# Mutations in a minibinder against a Rhodobacterales lipocalin

The target is a lipocalin from Rhodobacterales.

Target sequence: MAGVLALAGCAAKQAGYPTGTLPLRNPTAPLGGTARFDPGRFTGDWVTRACLGPCVPSVSFTQSLTGALSESDARGSRAYLPGAPGILRATAGDDVLVVMWVDEGFRTAAVGLADGSRAAIIDRSRSGGADRIAAAREILDFNGWDVSQLRGVAQ

Starting minibinder: SDDEDEREVLRRLSPRQRRRLRELRRFFRRHYGGNEAYYTLVRRVRERGPDYLERLYRALEDYLEDQ

Folding the sequences together gives this model.
């Protein structure tokens, strides 16, 4: 992309990094979707509790009759086809959304893009669930994300 | 190799830490399938030490039961 030379420095070249040279994720680390993932249970509203990279305050998922998931947030809507558990492949473009963990009650989740450009901890509520948030953070770390760059989201 | 990494790590862990590693093995196998996530955990424990294992276990403790 010729018009974004100011973004390209000599550091990490992964798309989507917001400010510069530090990668948000170690690309050599494994990144996996959770076998617990259930698209139907994942639907509904989520509040963002922490972000790596671009951040939206909330996101919602709906599921079509054909099984596709639609993600809607302040930036618009995107559709995904579920494949392997926790692996959601965008119907347009090359994005792969990975649900790395969700707690047993589907109240908290760790999600991120396979290209390492963003990740988030999302929860059904704006507050509470400190143990679930801590677990999600450790799962991000395990999956190669630089959790020292996580930003909390004020509501 | 994965087996060599696992043996090295197990040798350095206490009996309690070995038990905790086995609980995390089951968790990662259940949640990610196969053995790749477990051996990634083993390499992380080798690289970062037993304190990493304890931190990860503590954060996930309430979620390690399979009932």
């Amino acid at each position: 992309m010729a018009g974004v030379l100011a973004l390209a420095g000599c550091a990490a070249k992964q798309a989507g990094y917001p400010t510069g040279t530090l990668p948000l994720r170690n690309p050599t680390a494994p990144l996996g979707g959770t076998a617990r993932f259930d698209p139907g249970r994942f639907t509904g509203d989520w509040v963002t509790r922490a972000c790596l990279g671009p951040c939206v305050p909330s996101v919602s998922f709906t599921q079509s009759l054909t099984g596709a998931l639609s993600e809607s947030d302040a930036r618009g809507s995107r559709a995904y086809l579920p494949g392997a558990p926790g692996i959601l492949r965008a119907t347009a473009g090359d994005d792969v959304l990975v649900v790395m963990w969700v707690d047993e009650g589907f109240r908290t989740a760790a999600v991120g893009l396979a290209d390492g450009s963003r990740a988030a901890i999302i929860d059904r509520s704006r507050s509470g669930g400190a143990d679930r948030i801590a677990a999600a953070r450790e799962i991000l770390d395990f999956n190669g994300w630089d959790v020292s760059q996580l930003r909390g989201v004020a509501q | 190799s994965d087996d060599e990494d696992e043996r090295e790590v197990l040798r350095r862990l206490s009996p309690r830490q070995r038990r905790r590693l086995r609980e995390l093995r089951r968790f990662f196998r259940r949640h990610y399938g196969g053995n790749e996530a477990y051996y990634t955990l083993v390499r992380r424990v080798r690289e970062r030490g037993p304190d990493y294992l304890e931190r990860l276990y503590r954060a996930l403790e309430d979620y390690l039961e399979d009932q």

All structures and binding effects described here are computed predictions, not laboratory measurements.

## Trial 1: Y32S and A59F

In the starting binder, Tyr32 on helix 2 lies against target Gly32 and hydrogen-bonds to Asn143, while Ala59 on helix 4 meets target Ala135 and Glu138. They become serine and phenylalanine, respectively.

The modelled interaction gets much weaker, and the starting design remains the incumbent. The variant cannot be placed reliably on the target. Serine may fall short of Asn143, or phenylalanine may crowd the target helix, but the trial cannot separate the two.

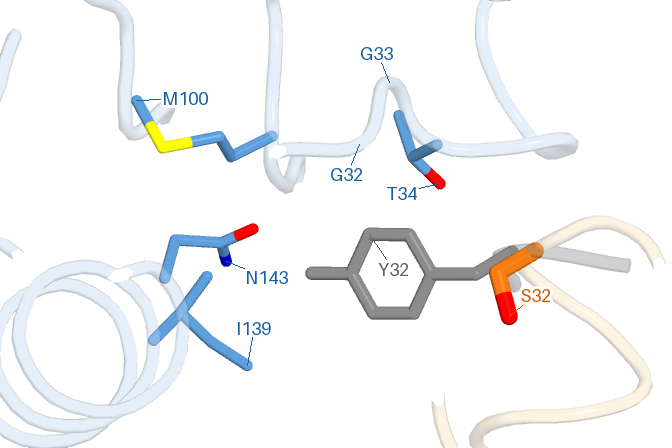
Y32S overlaid on the earlier pose near target Gly32 and Asn143, with the old side chain gray, the new one orange and target residues blue. Throughout, dashed lines are the polar contacts of just the one model drawn; the discussion ignores those that don't recur across predictions.

## Trial 2: L60F

Binder Leu60, on helix 4, rests against target Ile139 and is changed to phenylalanine. The mutation is predicted to impair binding and is dropped. The ring still touches Ile139, so no lost contact explains the result. A larger, more rigid side chain may simply fit this space less well.

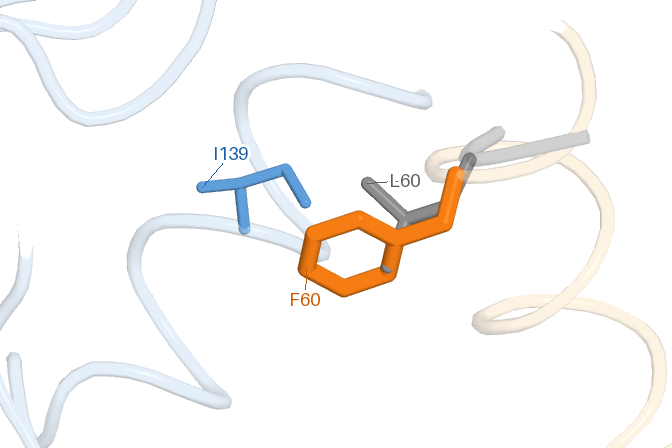
L60F beside target Ile139, with the old binder overlaid on the new pose.

## Trial 3: L56I

Isoleucine replaces binder Leu56, a helix 4 residue that only grazes target Glu138. Predicted binding is essentially unchanged, and the incumbent keeps leucine. Ile56 brushes target Glu138 and Phe142, while binder Asp62 and Tyr63 gain hydrogen bonds to the target's Glu104 backbone and Thr34, respectively. These bonds bring no evident benefit, and swapping similar hydrophobic side chains at a marginal contact appears to matter little.

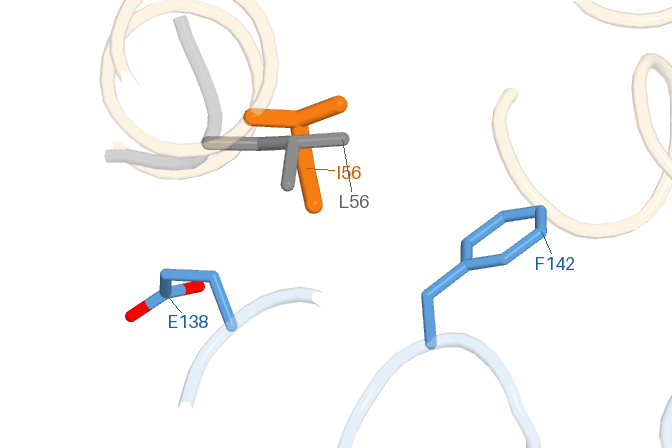
L56I with target Glu138 and Phe142.

## Trial 4: F27Y and R55F

Binder Phe27 on helix 2, which has no stable target contact, gains a hydroxyl as tyrosine. Binder Arg55 on helix 4, which lies along target Glu138 and forms a salt bridge with it, becomes phenylalanine.

Together they weaken the modelled interaction, and neither is kept. Phe55 has no lasting partner, Tyr27 just reaches target Trp101, and binder His31 gains a hydrogen bond to the backbone of target Met100. Losing the charge pair is a plausible cause, although R55F is not tested alone.

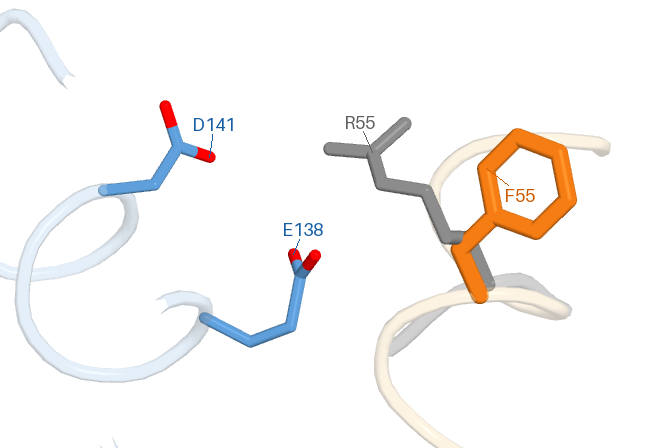
R55F with target Glu138 and Asp141.

## Trial 5: Y32Q, R48Y, Y52A and Y63F

This trial alters binder Tyr32, the partner of target Gly32 and Asn143, and Arg48 on helix 3, which forms a salt bridge with target Asp141. On helix 4 it changes Tyr52, in light contact with target Asp141 and Phe142, and Tyr63, which leans on target Trp101.

The set is predicted to impair binding severely and is discarded. The binder shifts, Gln32 only skims target Gly32 and Gly33, and Tyr48 and Ala52 hold no contact. Phe63 meets target Trp101, Asp131, Arg132 and Ala135. Binder Arg44 trades its bond to the target's Phe142 backbone for a salt bridge with Asp141, and binder Arg55 stops packing against Glu138. The new contacts apparently cannot replace the original polar network.

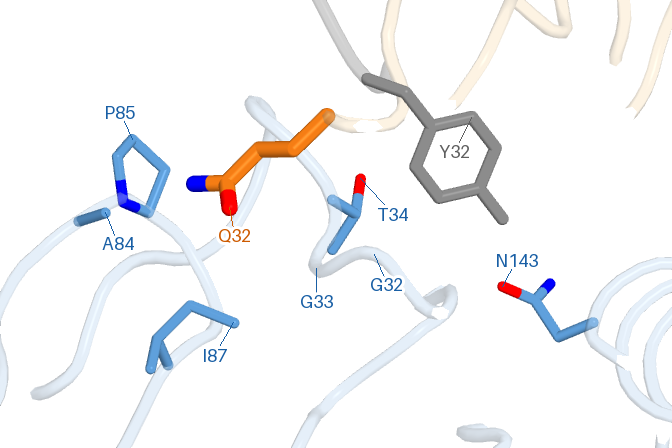
Y32Q with target Gly32, Gly33, Thr34 and Asn143.

## Trial 6: R44K and L60A

Binder Arg44, on helix 3, lies against target Phe142 and hydrogen-bonds to its backbone. It becomes lysine, while Leu60, next to target Ile139, is trimmed to alanine. A far weaker modelled interaction follows, with no dependable pose, and the incumbent stands. Lysine offers fewer hydrogen-bonding options and alanine less hydrophobic surface, so either could contribute.

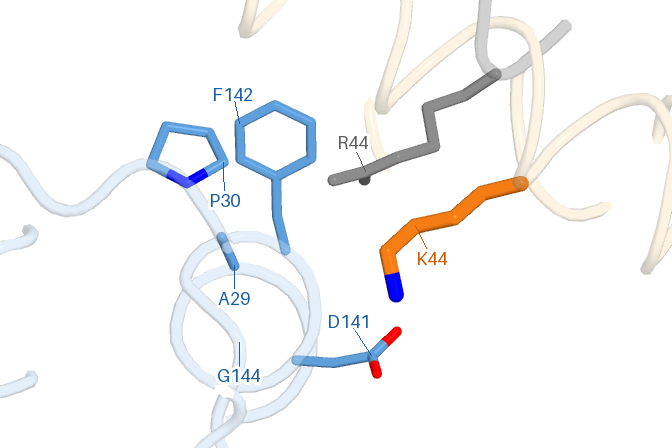
R44K with target Pro30, Asp141 and Phe142.

## Trial 7: F28L, H31W, T40F and Y63R

On binder helix 2, Phe28 contacts target Phe142, and His31 sits loosely by target Gly33, Thr34 and Ala35. Binder Thr40 on helix 3 meets target Pro30, and Tyr63 meets target Trp101.

Mutating all four is predicted to impair binding greatly, and none is retained. No reliable complex emerges. Removing aromatic rings from established contacts while adding bulky ones elsewhere probably spoils the match between the surfaces.

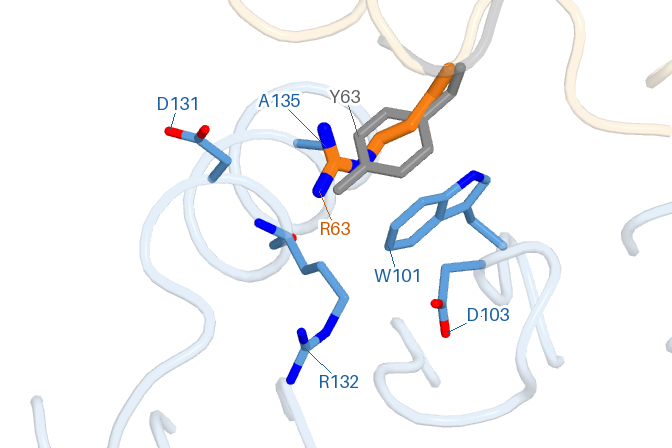
Y63R with target Trp101, Asp103, Asp131 and Arg132.

## Trial 8: R12M

Binder Arg12 sits on helix 1 and makes no sustained contact with the target. With methionine in its place, the modelled interaction gets stronger, and this variant becomes the incumbent. Met12 does not engage the target either, so its contacts do not explain the gain. An indirect effect on the binder's fold or charge is possible.

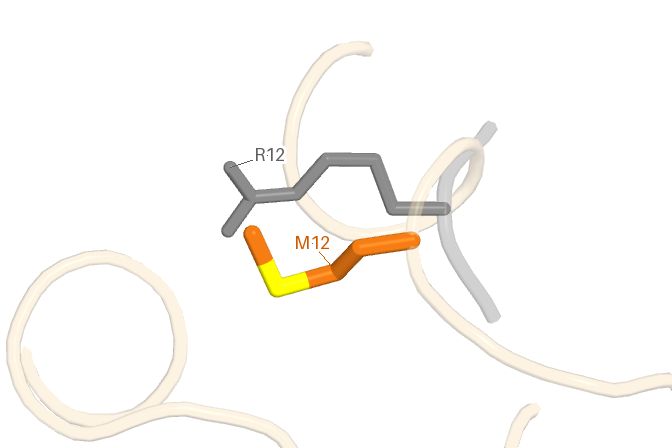
R12M, with no target residue near enough to be drawn.

## Trial 9: R44K

In the new incumbent, Arg44 rests on target Phe142 and hydrogen-bonds to the backbones of Asp141 and Phe142. Lysine is now introduced on its own.

The change is predicted to impair binding, so arginine stays. Lys44 keeps the Phe142 packing but not the hydrogen bonds. The pose moves, bringing binder His31 onto target Ala35 and binder Leu56 onto Phe142, while binder Ala59 slides from target Glu138 to Ala135. In this background, arginine's guanidinium group seems to help hold the binder in position.

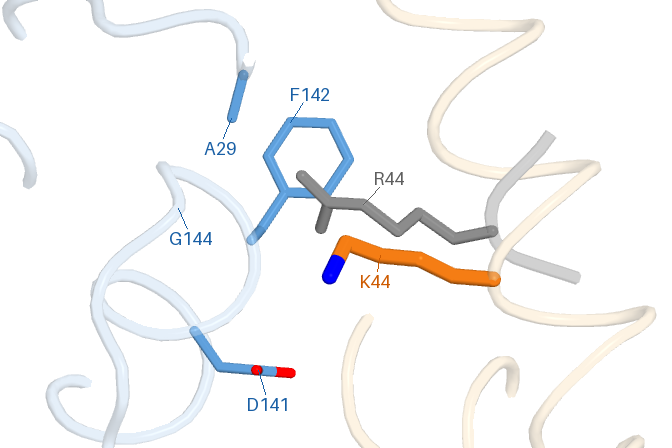
R44K with target Ala29, Asp141, Phe142 and Gly144.

## Trial 10: A37V, R55M, L56I and Y63F

Binder Ala37, on helix 3, sits against target Phe142. Binder Arg55 pairs with target Glu138 but also lies near the positive Arg137, and binder Leu56 grazes Glu138. Binder Tyr63 touches target Trp101, Asp103 and Ala135.

With all four replaced, the modelled interaction is much weaker and the pose uncertain, leaving the incumbent in place. Since L56I alone was neutral earlier, the likelier causes are extra bulk at 37, lost charge at 55 or the missing hydroxyl at 63.

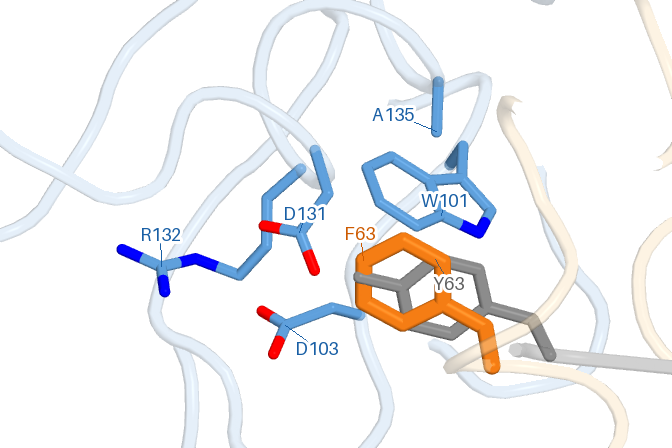
Y63F with target Trp101, Asp103 and Ala135.

## Trial 11: R44K, L56V, L60R and Y63R

Lysine again replaces binder Arg44, which bonds to the target backbone at Asp141 and Phe142, and valine replaces Leu56 near target Glu138. Arginines replace Leu60, which touches target Ala135 and Ile139, and Tyr63, which touches target Trp101, Asp103 and Ala135.

The combination is predicted to impair binding sharply and is set aside. It yields no trustworthy pose. One plausible cost is placing charged groups against a largely hydrophobic patch.

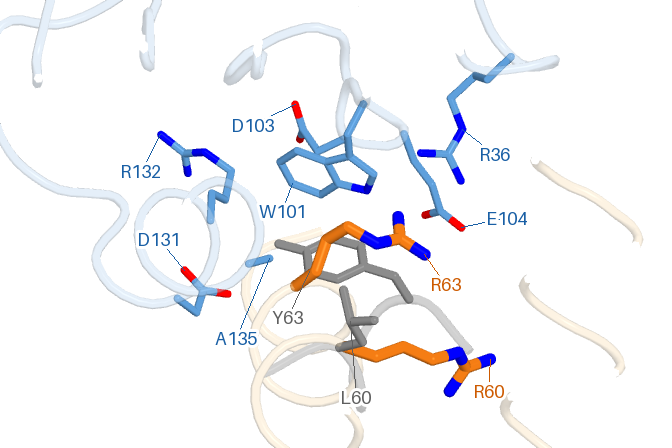
Y63R and L60R overlaid on the earlier pose, near target Trp101, Asp103, Arg132 and Ala135.

## Trial 12: F28V, R30W, R44T and Y52N

Binder Phe28 and Arg44 both press against target Phe142, with Arg44 also bonding to the backbone there. Binder Arg30 on helix 2 only brushes target Ala35, as Tyr52 does target Asp141 and Phe142.

The four mutations make the modelled interaction far weaker and are not carried forward. The binder's position is unresolved, but shortening several side chains around Phe142 would be expected to leave that ring poorly covered.

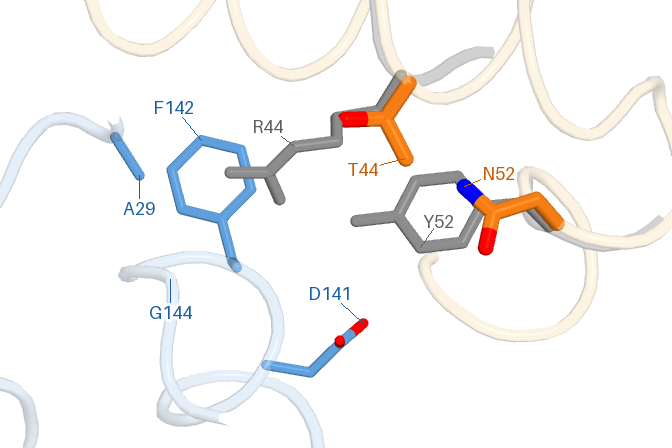
R44T and Y52N overlaid on the earlier pose, near target Asp141 and Phe142.

## Trial 13: R48Q and L60I

Neutral glutamine replaces binder Arg48, the salt-bridge partner of target Asp141. Isoleucine replaces binder Leu60, which contacts target Ala135 and Ile139.

The pair is predicted to improve binding and joins R12M in the incumbent. Gln48 loses the salt bridge, and Ile60 keeps only Ala135. Elsewhere, binder Phe27 now meets target Ile139, Tyr32 meets target Thr34, and Tyr63 meets target Asp131. Isoleucine's different branching may let these aromatic residues settle closer, though neither mutation can be credited separately.

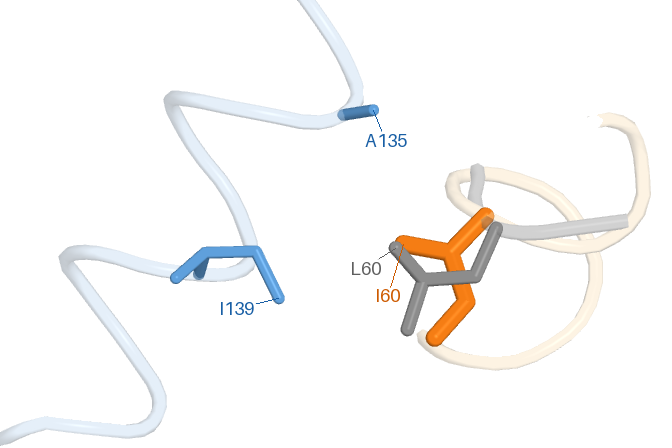
L60I with target Ala135 and Ile139.

## Trial 14: A37N and L41N

Ala37 and Leu41, on binder helix 3, both sit against target Phe142, and both become asparagine. The modelled interaction weakens greatly, and the incumbent is unchanged. No credible pose is found. Polar amides probably suit the phenyl ring poorly, because burying them sacrifices hydrogen bonds to water.

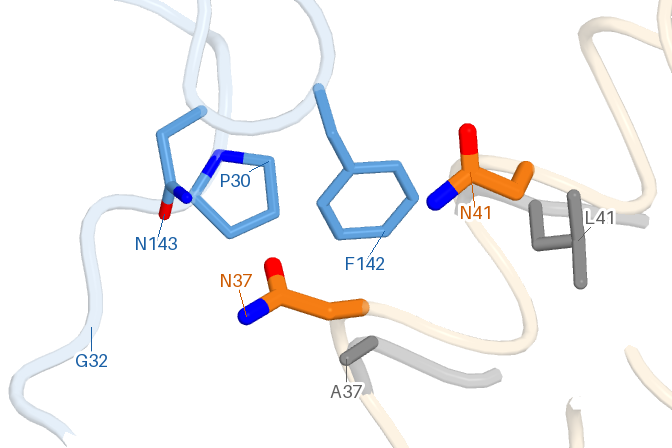
A37N and L41N overlaid on the earlier pose, near target Pro30, Phe142 and Asn143.

## Trial 15: H31Q, T40S, R44K and Q48R

Binder His31 now hydrogen-bonds to target Thr34, shares a backbone-to-backbone bond with Ala35 and leans on Arg36. Binder Thr40 touches target Pro30 and Phe142, and Arg44 holds the target backbone at Asp141 and Phe142. All three change, and Gln48, which lacks a stable partner, returns to arginine.

The modelled interaction gets stronger, and all four mutations enter the incumbent. Gln31 keeps the hydrogen bonds but leaves Arg36, Ser40 only skims its neighbours, and Lys44 retains just the Phe142 packing. Arg48 restores the salt bridge to Asp141. Binder Tyr32 gains contact with Phe142, while Tyr63 loses target Asp131.

R44K was unfavorable alone, so its effect may depend on its surroundings or be outweighed here. The restored salt bridge could contribute, but no single cause is isolated.

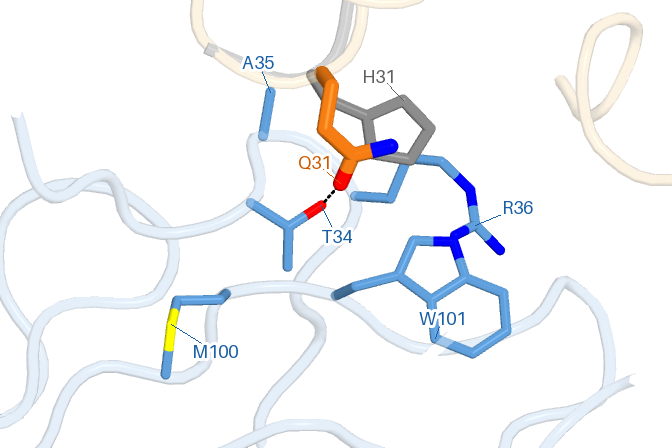
H31Q with target Thr34, Ala35 and Arg36.

## Trial 16: F27L and Y63D

Binder Phe27, against target Ile139, becomes leucine. Aspartate replaces binder Tyr63, which nestles among target Trp101, Arg132 and Ala135 and hydrogen-bonds to the Arg132 backbone.

These mutations are predicted to impair binding and are dropped. Leu27 disengages and the binder shifts. Asp63 hydrogen-bonds to target Thr34 and forms a salt bridge with Arg36, while binder Gln31 moves from target Thr34 and Ala35 to Gly32 and Gly33. The new charge pair apparently does not make up for the lost aromatic packing.

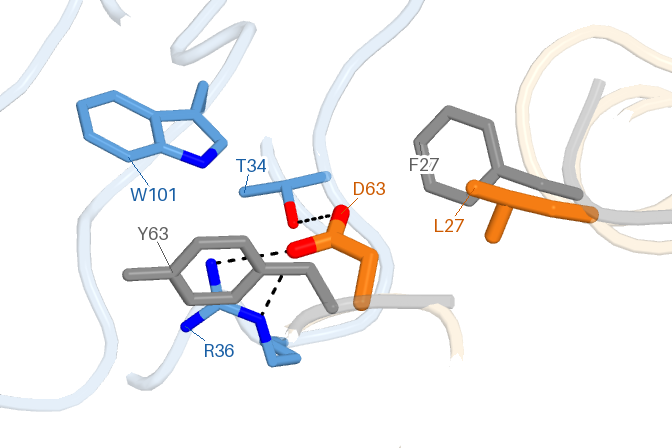
Y63D and F27L near target Thr34, Arg36 and Trp101, with the old binder overlaid on the new pose.

## Trial 17: R48E, R55Y, A59G and D62H

All four binder positions face acidic target residues. Arg48 pairs with Asp141, Arg55 pairs with Glu138 and Asp141, Ala59 rests on Glu138, and Asp62 lies near the like charge of Asp131.

The variant's modelled interaction is much weaker, so the incumbent stays. Glu48 finds no partner, and Tyr55 hydrogen-bonds to target Arg137 and Glu138 but cannot form salt bridges. Gly59 and His62 make only glancing contact. Binder Tyr32 loses target Phe142, although Tyr63 regains target Asp131. Lost charge complementarity is a likely cause, and glycine may also loosen helix 4.

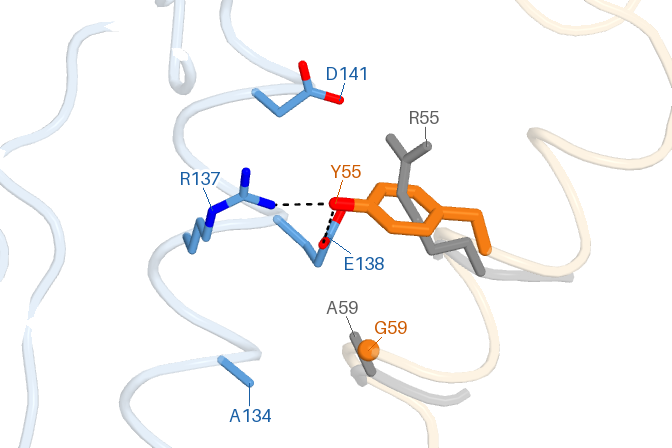
R55Y and A59G with target Ala134, Arg137, Glu138 and Asp141.

## Trial 18: Y32Q and Y52K

Binder Tyr32 now spans target Gly32, Gly33, Thr34 and Phe142, hydrogen-bonding to Asn143 and the Met100 backbone. It becomes glutamine, and lysine replaces binder Tyr52, which lightly touches target Glu138, Asp141 and Phe142.

Binding is predicted to be heavily impaired, and both mutations are rejected. The complex has no well-defined pose. Glutamine probably cannot match tyrosine's reach and flat surface. This agrees with trials 1 and 5, although Tyr32 is never changed alone.

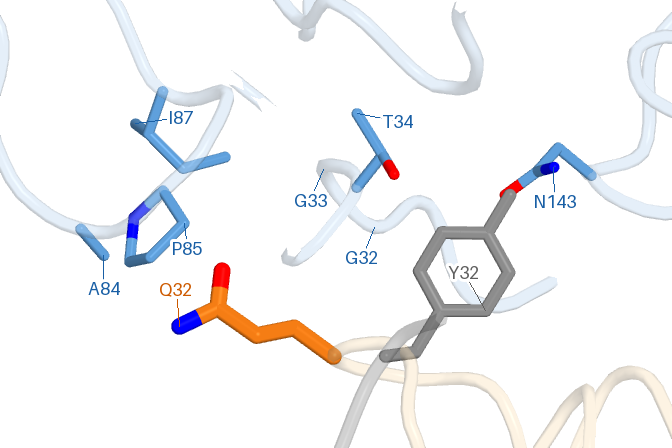
Y32Q beside target Gly32, Gly33, Thr34 and Asn143.

## Trial 19: Y63E

Glutamate replaces binder Tyr63, the partner of target Trp101, Arg132 and Ala135. This single mutation makes the modelled interaction far weaker and is not kept.

Like aspartate earlier, Glu63 turns to target Thr34 and Arg36 in a shifted pose, but it forms no salt bridge. Binder Phe27 loses target Ile139, Gln31 exchanges its bonds with target Thr34 and Ala35 for one with Gly33, and Tyr32 reaches target Pro30 and Leu31. Tyr63 thus appears to set the alignment of the wider interface.

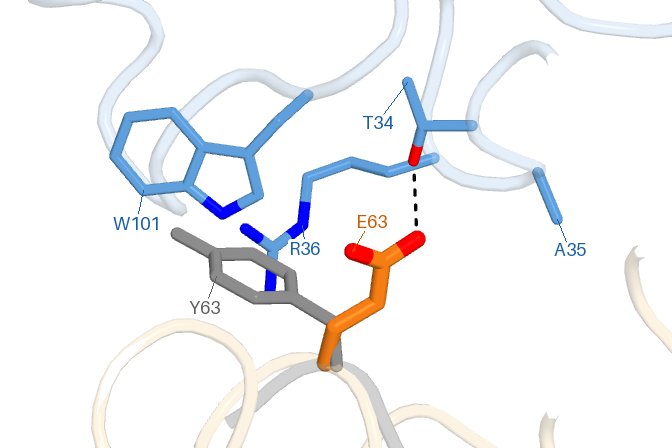
Y63E near target Thr34, Ala35, Arg36 and Trp101, with the old binder overlaid on the new pose.

## The resulting design

The best design is the incumbent from trial 15, carrying R12M, H31Q, T40S, R44K and L60I. Its modelled interaction is much stronger than that of the starting design, and its interface is predicted with confidence.

Final sequence: SDDEDEREVLRMLSPRQRRRLRELRRFFRRQYGGNEAYYSLVRKVRERGPDYLERLYRAIEDYLEDQ

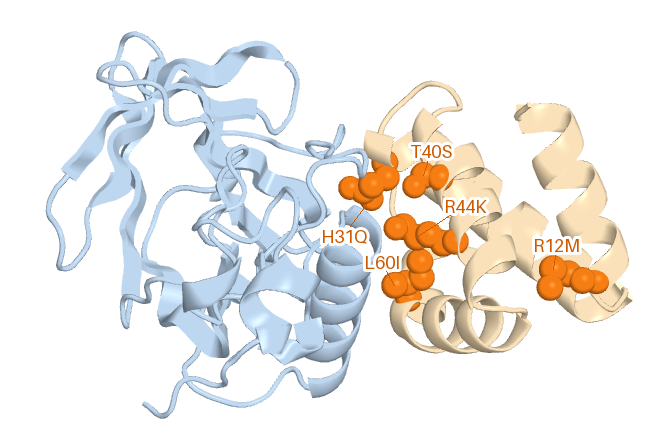
The whole final complex, with the target pale blue, the binder pale orange and side chains that differ from the start as orange spheres.

## What the predictions favor

The predictions favor a nonpolar enclosure for target Phe142, formed by binder Phe28, Tyr32, Ala37, Leu41 and the long side chain at 44. Arginine is preferred at 44 in a direct comparison, though lysine is accommodated alongside the other trial 15 mutations.

Tyrosine is favored at binder positions 32 and 63, where it combines ring packing with hydrogen bonding. Tyr32 links the target's Gly32 loop to Met100 and Asn143, while Tyr63 fits against target Trp101 and Arg132. Nearby, binder Phe27 covers target Ile139, a medium-sized aliphatic residue at 60 meets target Ala135, and glutamine or histidine at 31 bonds to target Thr34. Arginines at 55 and 48 complement target Glu138 and Asp141, although glutamine is tolerated at 48 alongside L60I. Methionine at 12 is favored without any stable target contact.

The predictions disfavor an acidic residue at 63 and phenylalanine at 60. On the less direct evidence of combined mutations, they also disfavor replacing Tyr32 or Arg55, putting a negative charge at 48, shrinking Phe28, and making positions 37 and 41 polar. New polar contacts do not improve predicted binding in any trial where the binder shifts from its established pose.